Nanobody variants against a Pseudomonas antitoxin protein

The target is an antitoxin Xre/MbcA/ParS toxin-binding domain-containing protein from Pseudomonas, and the sequence used here may be just one domain of it.

Target sequence: MQDSRALVLCFRVPFGCWSTDYRRYLLSREQILGFAKRVLGTRMLAESWLIRPAPALGGREPCSLISTHSGRALVENLLMRIEYGVYT

The binder is a nanobody (VHH) of 120 residues, which starts as: DVQLVESGGGLVQAGGSLRLSCAASGFTFSYAYMYWGRQAPGKGREWVSDIGIRTGAAYYASSVKGRFTISRDNAKNTLYLQMNNLKPEDTALYYCVKEIFGEDEINHVWGQGTQVTVSS

The site on the target combines helical residues, including L40, M44, W49, R81 and I82, with loop residues such as R52, P55, A56, E83 and Y84. Numbering runs sequentially along each chain and follows no antibody scheme. All structures and outcomes here are computed rather than measured, so real binding may differ. Each variant is built on the best design so far, called the incumbent, and compared with it.

1. D50→N and D104→W remove two acidic side chains from the binder. D50, in CDR2, lies against target R81 and forms a salt bridge with it, while D104, in CDR3, touches target M44. Predicted affinity after these replacements is reduced. The variant cannot be placed reliably on the target, so its contacts are unknown. Neutral asparagine cannot keep the salt bridge, which is a plausible cause, but the bulky tryptophan may also contribute.

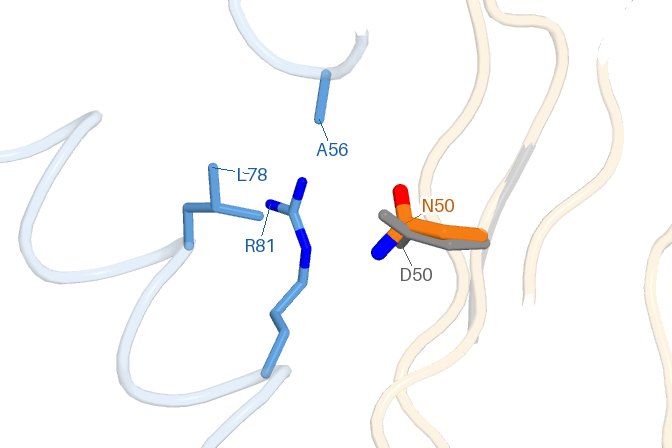
D50→N overlaid on the incumbent's pose near target A56, L78 and R81, with the old side chain gray, the new one orange and target residues blue. Here and below, any dashes link polar atoms that lie close in one sampled model; the text follows the consensus of the predictions, so the two can differ.

2. Y33→Q replaces a CDR1 tyrosine that rests against target I82. What this variant is expected to do to binding, relative to the incumbent, is reduce it. No dependable bound arrangement emerges. An aromatic ring offers isoleucine a broad nonpolar face, which a flexible, polar glutamine probably cannot match.

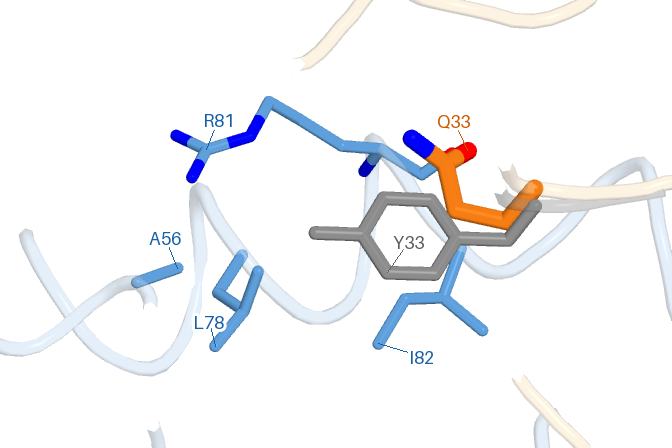
Y33→Q overlaid on the incumbent's pose, with target A56, L78, R81 and I82.

3. I53→V shortens a CDR2 side chain touching target Y84, and F101→S removes a CDR3 ring lying against target L40 and I82. Owing to these replacements, the modelled complex weakens, and its geometry becomes uncertain. Both take away nonpolar surface. Losing the phenylalanine is the larger chemical change, although the two effects cannot be separated.

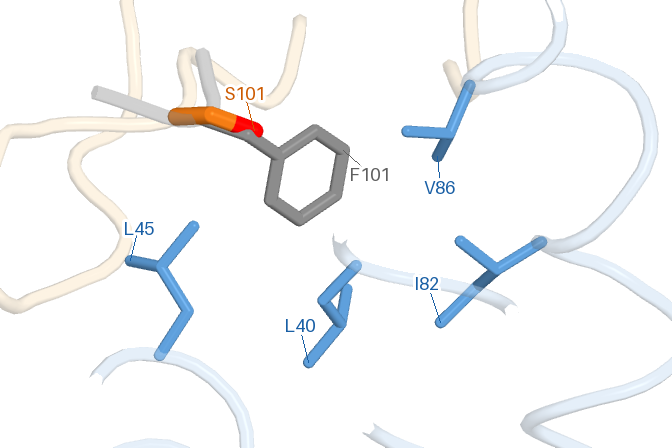
F101→S superimposed on the incumbent's pose, among target L40, L45, I82 and V86.

4. Y33→I puts a branched aliphatic side chain in place of the binder ring that meets target I82. The affinity prediction reads as a decline from the incumbent, with no trustworthy placement of the new residue. Since isoleucine is itself hydrophobic, the position seems to need something more, perhaps the reach or flat shape of tyrosine.

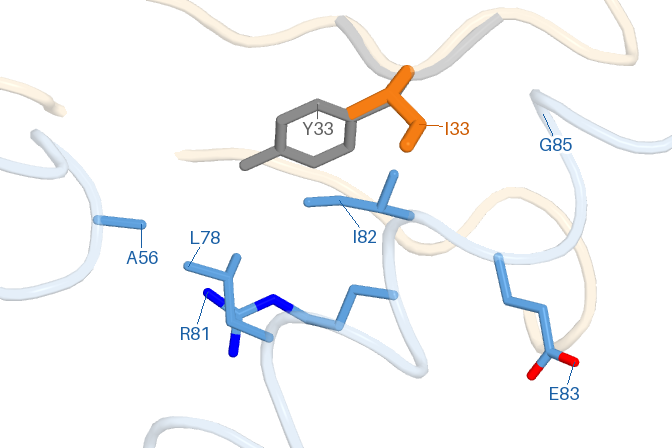
Y33→I set on the incumbent's pose, with target residues including L78, R81 and I82.

5. Y59→R changes a CDR2 residue lying along target N77 and R81, and E99→G removes a CDR3 side chain with no consistent target contact. Together they render the binder less sticky toward the target in the prediction, and its position is unresolved. Arginine might repel target R81, and glycine might loosen CDR3, but neither is tested alone.

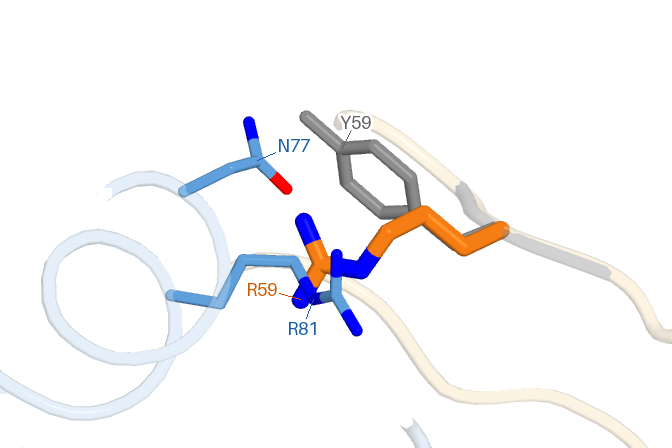
Y59→R overlaid on the incumbent's pose beside target N77 and R81.

6. Y35→V replaces the CDR1 tyrosine that sits against target P55. Computed affinity after this replacement is reduced, and the model settles on no clear binding geometry. Aromatic rings often stack well against proline, and valine is probably too short to fill the same space.

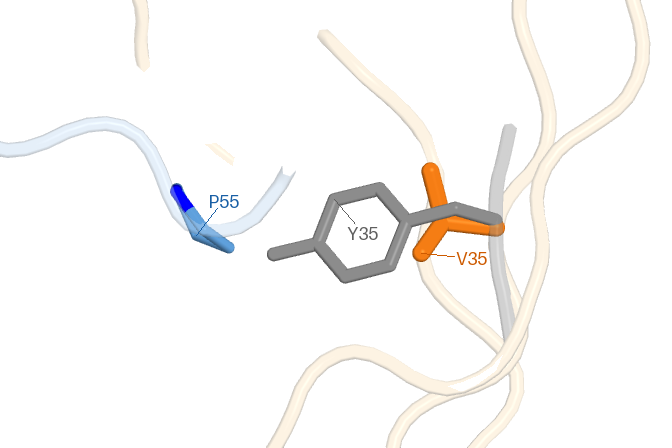
Y35→V superimposed on the incumbent's pose next to target P55.

7. Y33→R brings a long, positively charged side chain to the binder position that contacts target I82. Relative to the incumbent, its predicted effect is to reduce binding. The new contacts cannot be assigned. With polar, aliphatic and charged replacements all falling short here, the simplest shared explanation is loss of the aromatic ring.

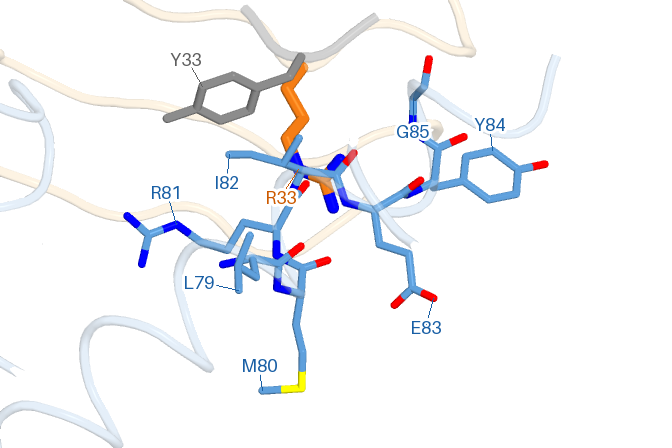
Y33→R set on the incumbent's pose alongside target residues L79 through G85.

8. D50→Q and R54→W both alter CDR2, where D50 forms its salt bridge with target R81 and R54 leans on target Y84. With this pair, the complex is predicted to weaken, and no reliable pose is found. As in variant 1, losing the charge at binder position 50 may be responsible, but again a second replacement clouds the reading.

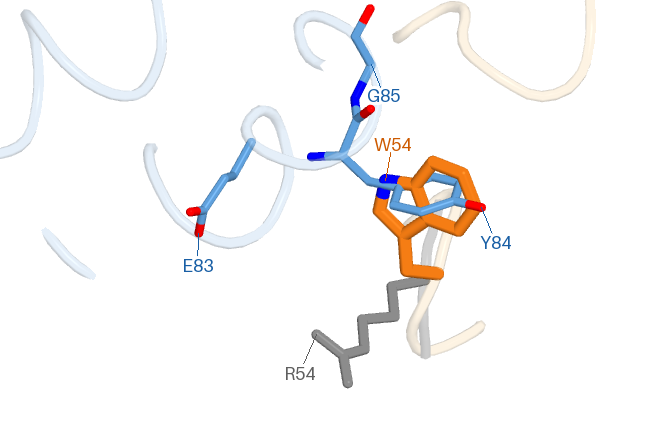
R54→W overlaid on the incumbent's pose near target E83, Y84 and G85.

9. H108→D replaces a CDR3 histidine that hydrogen-bonds to target R52. The verdict on predicted affinity is an improvement over the incumbent. Binder D108 forms a salt bridge with target R52, and binder E99, itself unchanged, gains one with the same arginine. A guanidinium group can engage carboxylates from more than one side, which likely explains the benefit. This variant succeeds the starting design as the incumbent.

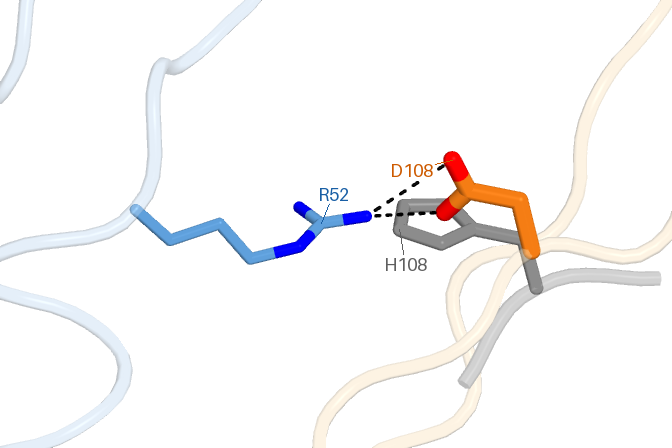
H108→D in close-up with target R52.

10. R54→S shortens a CDR2 arginine that, in the present incumbent, forms a salt bridge with target E83. In the model, this renders the binder far less sticky toward the target and leaves its placement in doubt. Serine has neither the charge nor the reach of arginine, so loss of that pairing is the likely cause.

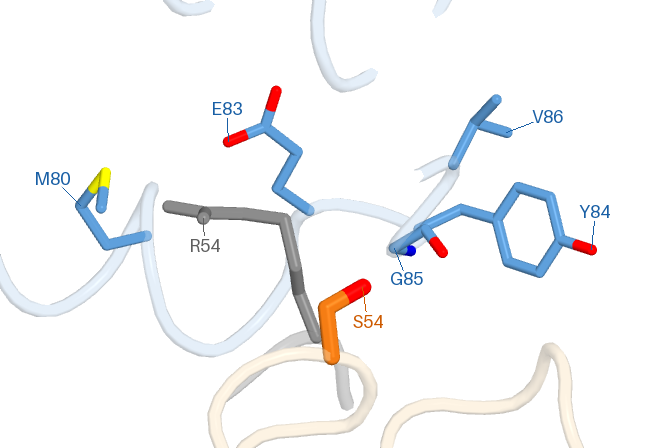
R54→S superimposed on the incumbent's pose, with target residues including E83 and Y84.

11. Y31→D exchanges a CDR1 tyrosine resting against target Y84 for a small acid. Expected affinity after the exchange is reduced, and the bound arrangement is uncertain. Contact between the two rings may be useful, or the added negative charge may be unwelcome in the neighbourhood of target E83.

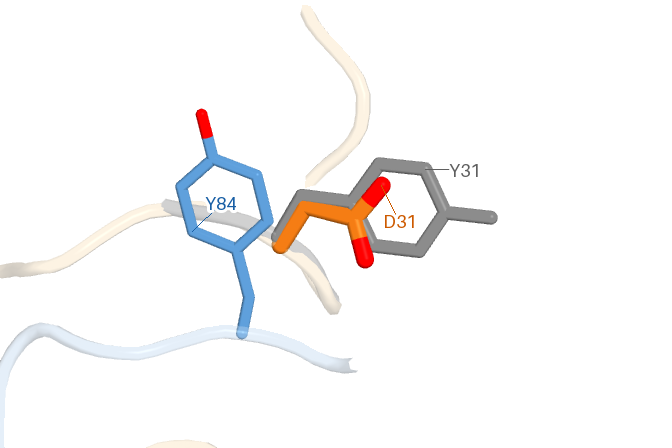
Y31→D in close-up with target Y84.

12. G52→D adds a side chain to a CDR2 glycine that only grazes target R81. What this does to modelled binding, relative to the incumbent, is reduce it sharply. No credible pose results. An acid near an arginine can look attractive, but there may be no room for a side chain, or the loop may need a backbone shape that favors glycine.

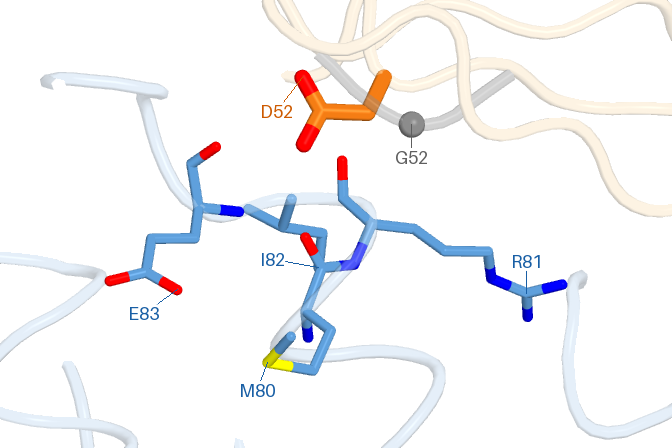
G52→D overlaid on the incumbent's pose beside target M80, R81, I82 and E83.

13. N107→S trims a CDR3 residue that has no persistent contact with the target. Owing to this replacement, the predicted complex strengthens. Binder S107 merely brushes target R52, so the contacts do not explain the gain, although a smaller residue might help the loop settle. The variant becomes the incumbent, carrying both S107 and D108.

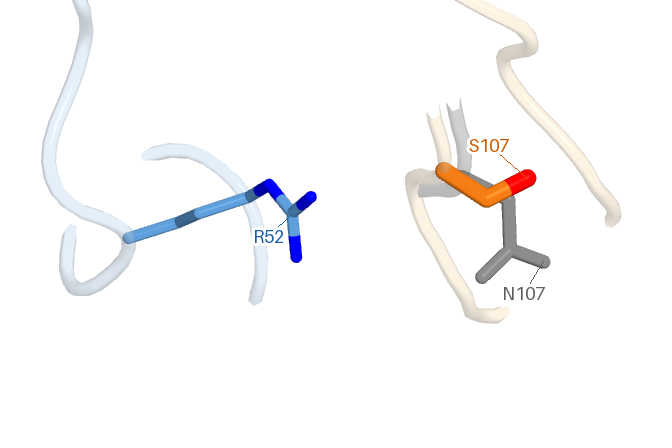
N107→S in close-up with target R52.

14. G52→N and I53→G change adjacent CDR2 residues. Binder G52 skims target R81, while I53 makes a backbone-to-backbone hydrogen bond with that arginine and nestles against target I82 and Y84. The affinity forecast is a steep decline from the incumbent, with no well-defined complex. Crowding at binder position 52, lost packing at 53 or a reshaped loop could each be responsible.

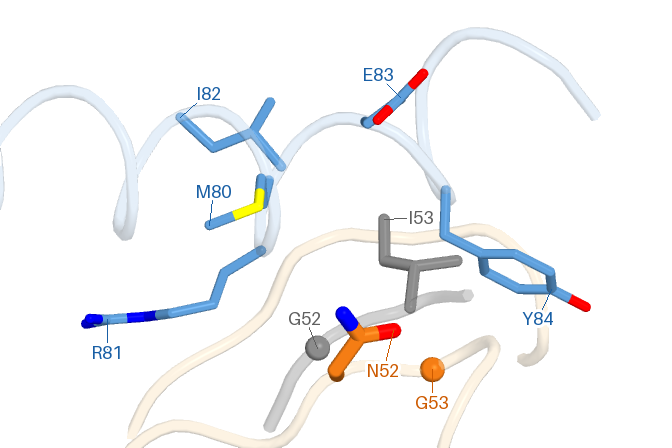
G52→N and I53→G with target residues M80 through Y84.

15. D108→Y places an aromatic ring where the binder has a salt bridge to target R52. This is predicted to leave the binder less sticky toward the target. The tyrosine makes only glancing contact with target R52, P53 and P55, apparently too little to repay the lost charge pairing. That fits the earlier advantage of aspartate over histidine.

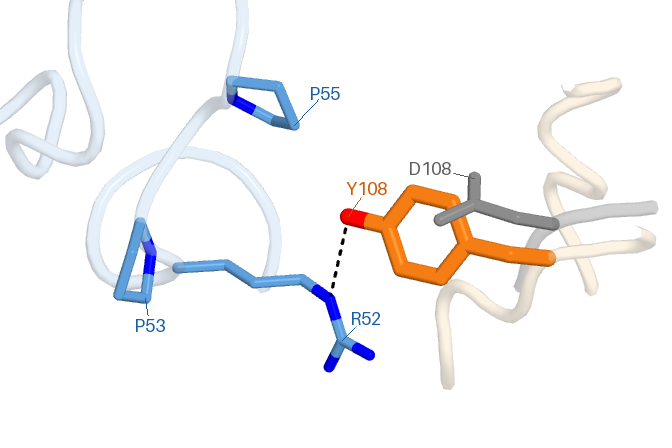
D108→Y in close-up with target R52, P53 and P55.

16. Y59→Q and D108→E alter CDR2 and CDR3 together. Binder Y59 hydrogen-bonds to target N77 and lies against both it and target R81, while D108 pairs with target R52. Predicted affinity after these replacements is improved. Q59 keeps the contact with R81 but not N77, and E108 preserves the salt bridge. The longer acid may reach its partner more comfortably, but neither replacement can be credited alone. Both pass into the new incumbent.

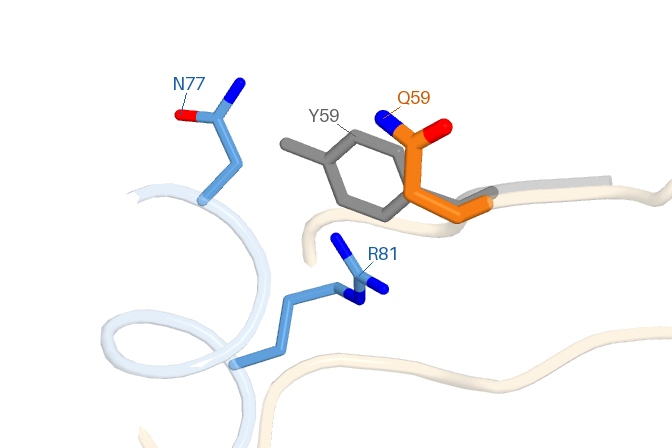
Y59→Q in close-up with target N77 and R81.

17. Y35→L substitutes leucine for the CDR1 ring that contacts target P55. Its computed effect on binding, relative to the incumbent, is a large reduction, and the leucine cannot be located with any assurance. Like valine, leucine is nonpolar but has no flat face, which supports the inference that this proline is better matched by an aromatic partner.

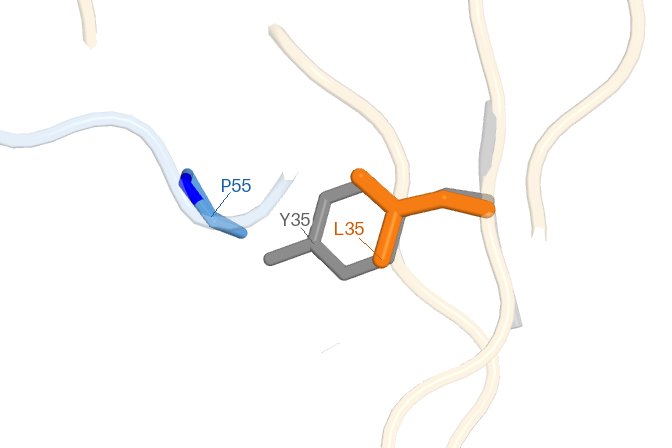
Y35→L in close-up with target P55.

18. G52→F and I53→L replace the binder glycine at the edge of target R81 and the neighbouring isoleucine, which touches target Y84 and shares a main-chain hydrogen bond with R81. As a result, the modelled complex weakens greatly and has no dependable geometry. The leucine may contribute, but every variant with a side chain at binder position 52 fares far worse than its incumbent, suggesting a need for glycine.

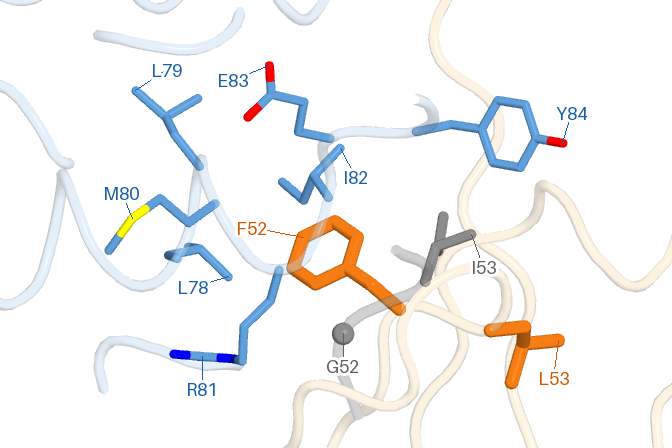
G52→F and I53→L overlaid on the incumbent's pose, with target residues L78 through Y84.

The best design overall is variant 16, which differs from the start by Y59→Q, N107→S and H108→E. It ranks far above the starting design in predicted binding, and its interface is modelled with moderate confidence.

Final sequence: DVQLVESGGGLVQAGGSLRLSCAASGFTFSYAYMYWGRQAPGKGREWVSDIGIRTGAAQYASSVKGRFTISRDNAKNTLYLQMNNLKPEDTALYYCVKEIFGEDEISEVWGQGTQVTVSS

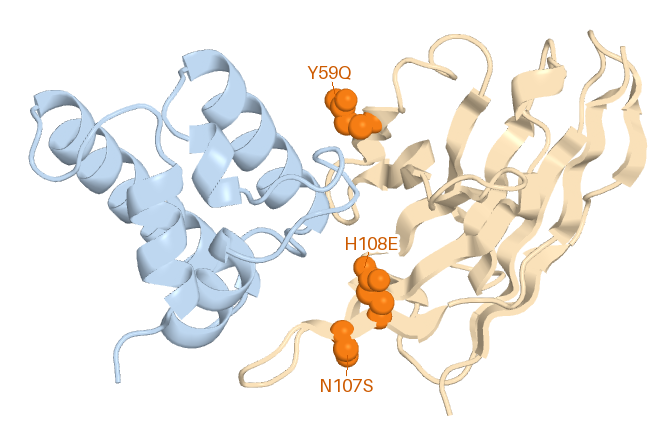
The whole final complex, with the target pale blue, the binder pale orange and side chains that differ from the start as orange spheres.

For this target, the predictions favor a binder that meets charged residues with opposite charges. Target R52 is best served by an acid at binder position 108, either aspartate or glutamate, supported by E99. Binder R54 pairs with target E83, and binder D50 with target R81, although the evidence for keeping D50 and E99 rests on modelled contacts and double replacements.

The target's nonpolar surfaces appear to suit aromatic partners: binder Y33 against target L78 and I82, Y35 against target P55, and F101 against target L40 and I82. Binder W47 covers target P55 and A56, binder I106 meets target L45, W49 and R52, and binder I53 adds packing against target Y84 and a backbone hydrogen bond. Tyrosine is preferred to aspartate at binder position 31, though it is not among the final contacts. Serine is favored over asparagine at 107, and glutamine is at least accommodated at 59.

The predictions argue against adding a side chain at binder G52, neutralizing the salt-bridging residues, or trading the binder's Y33 and Y35 for nonaromatic side chains, even hydrophobic ones.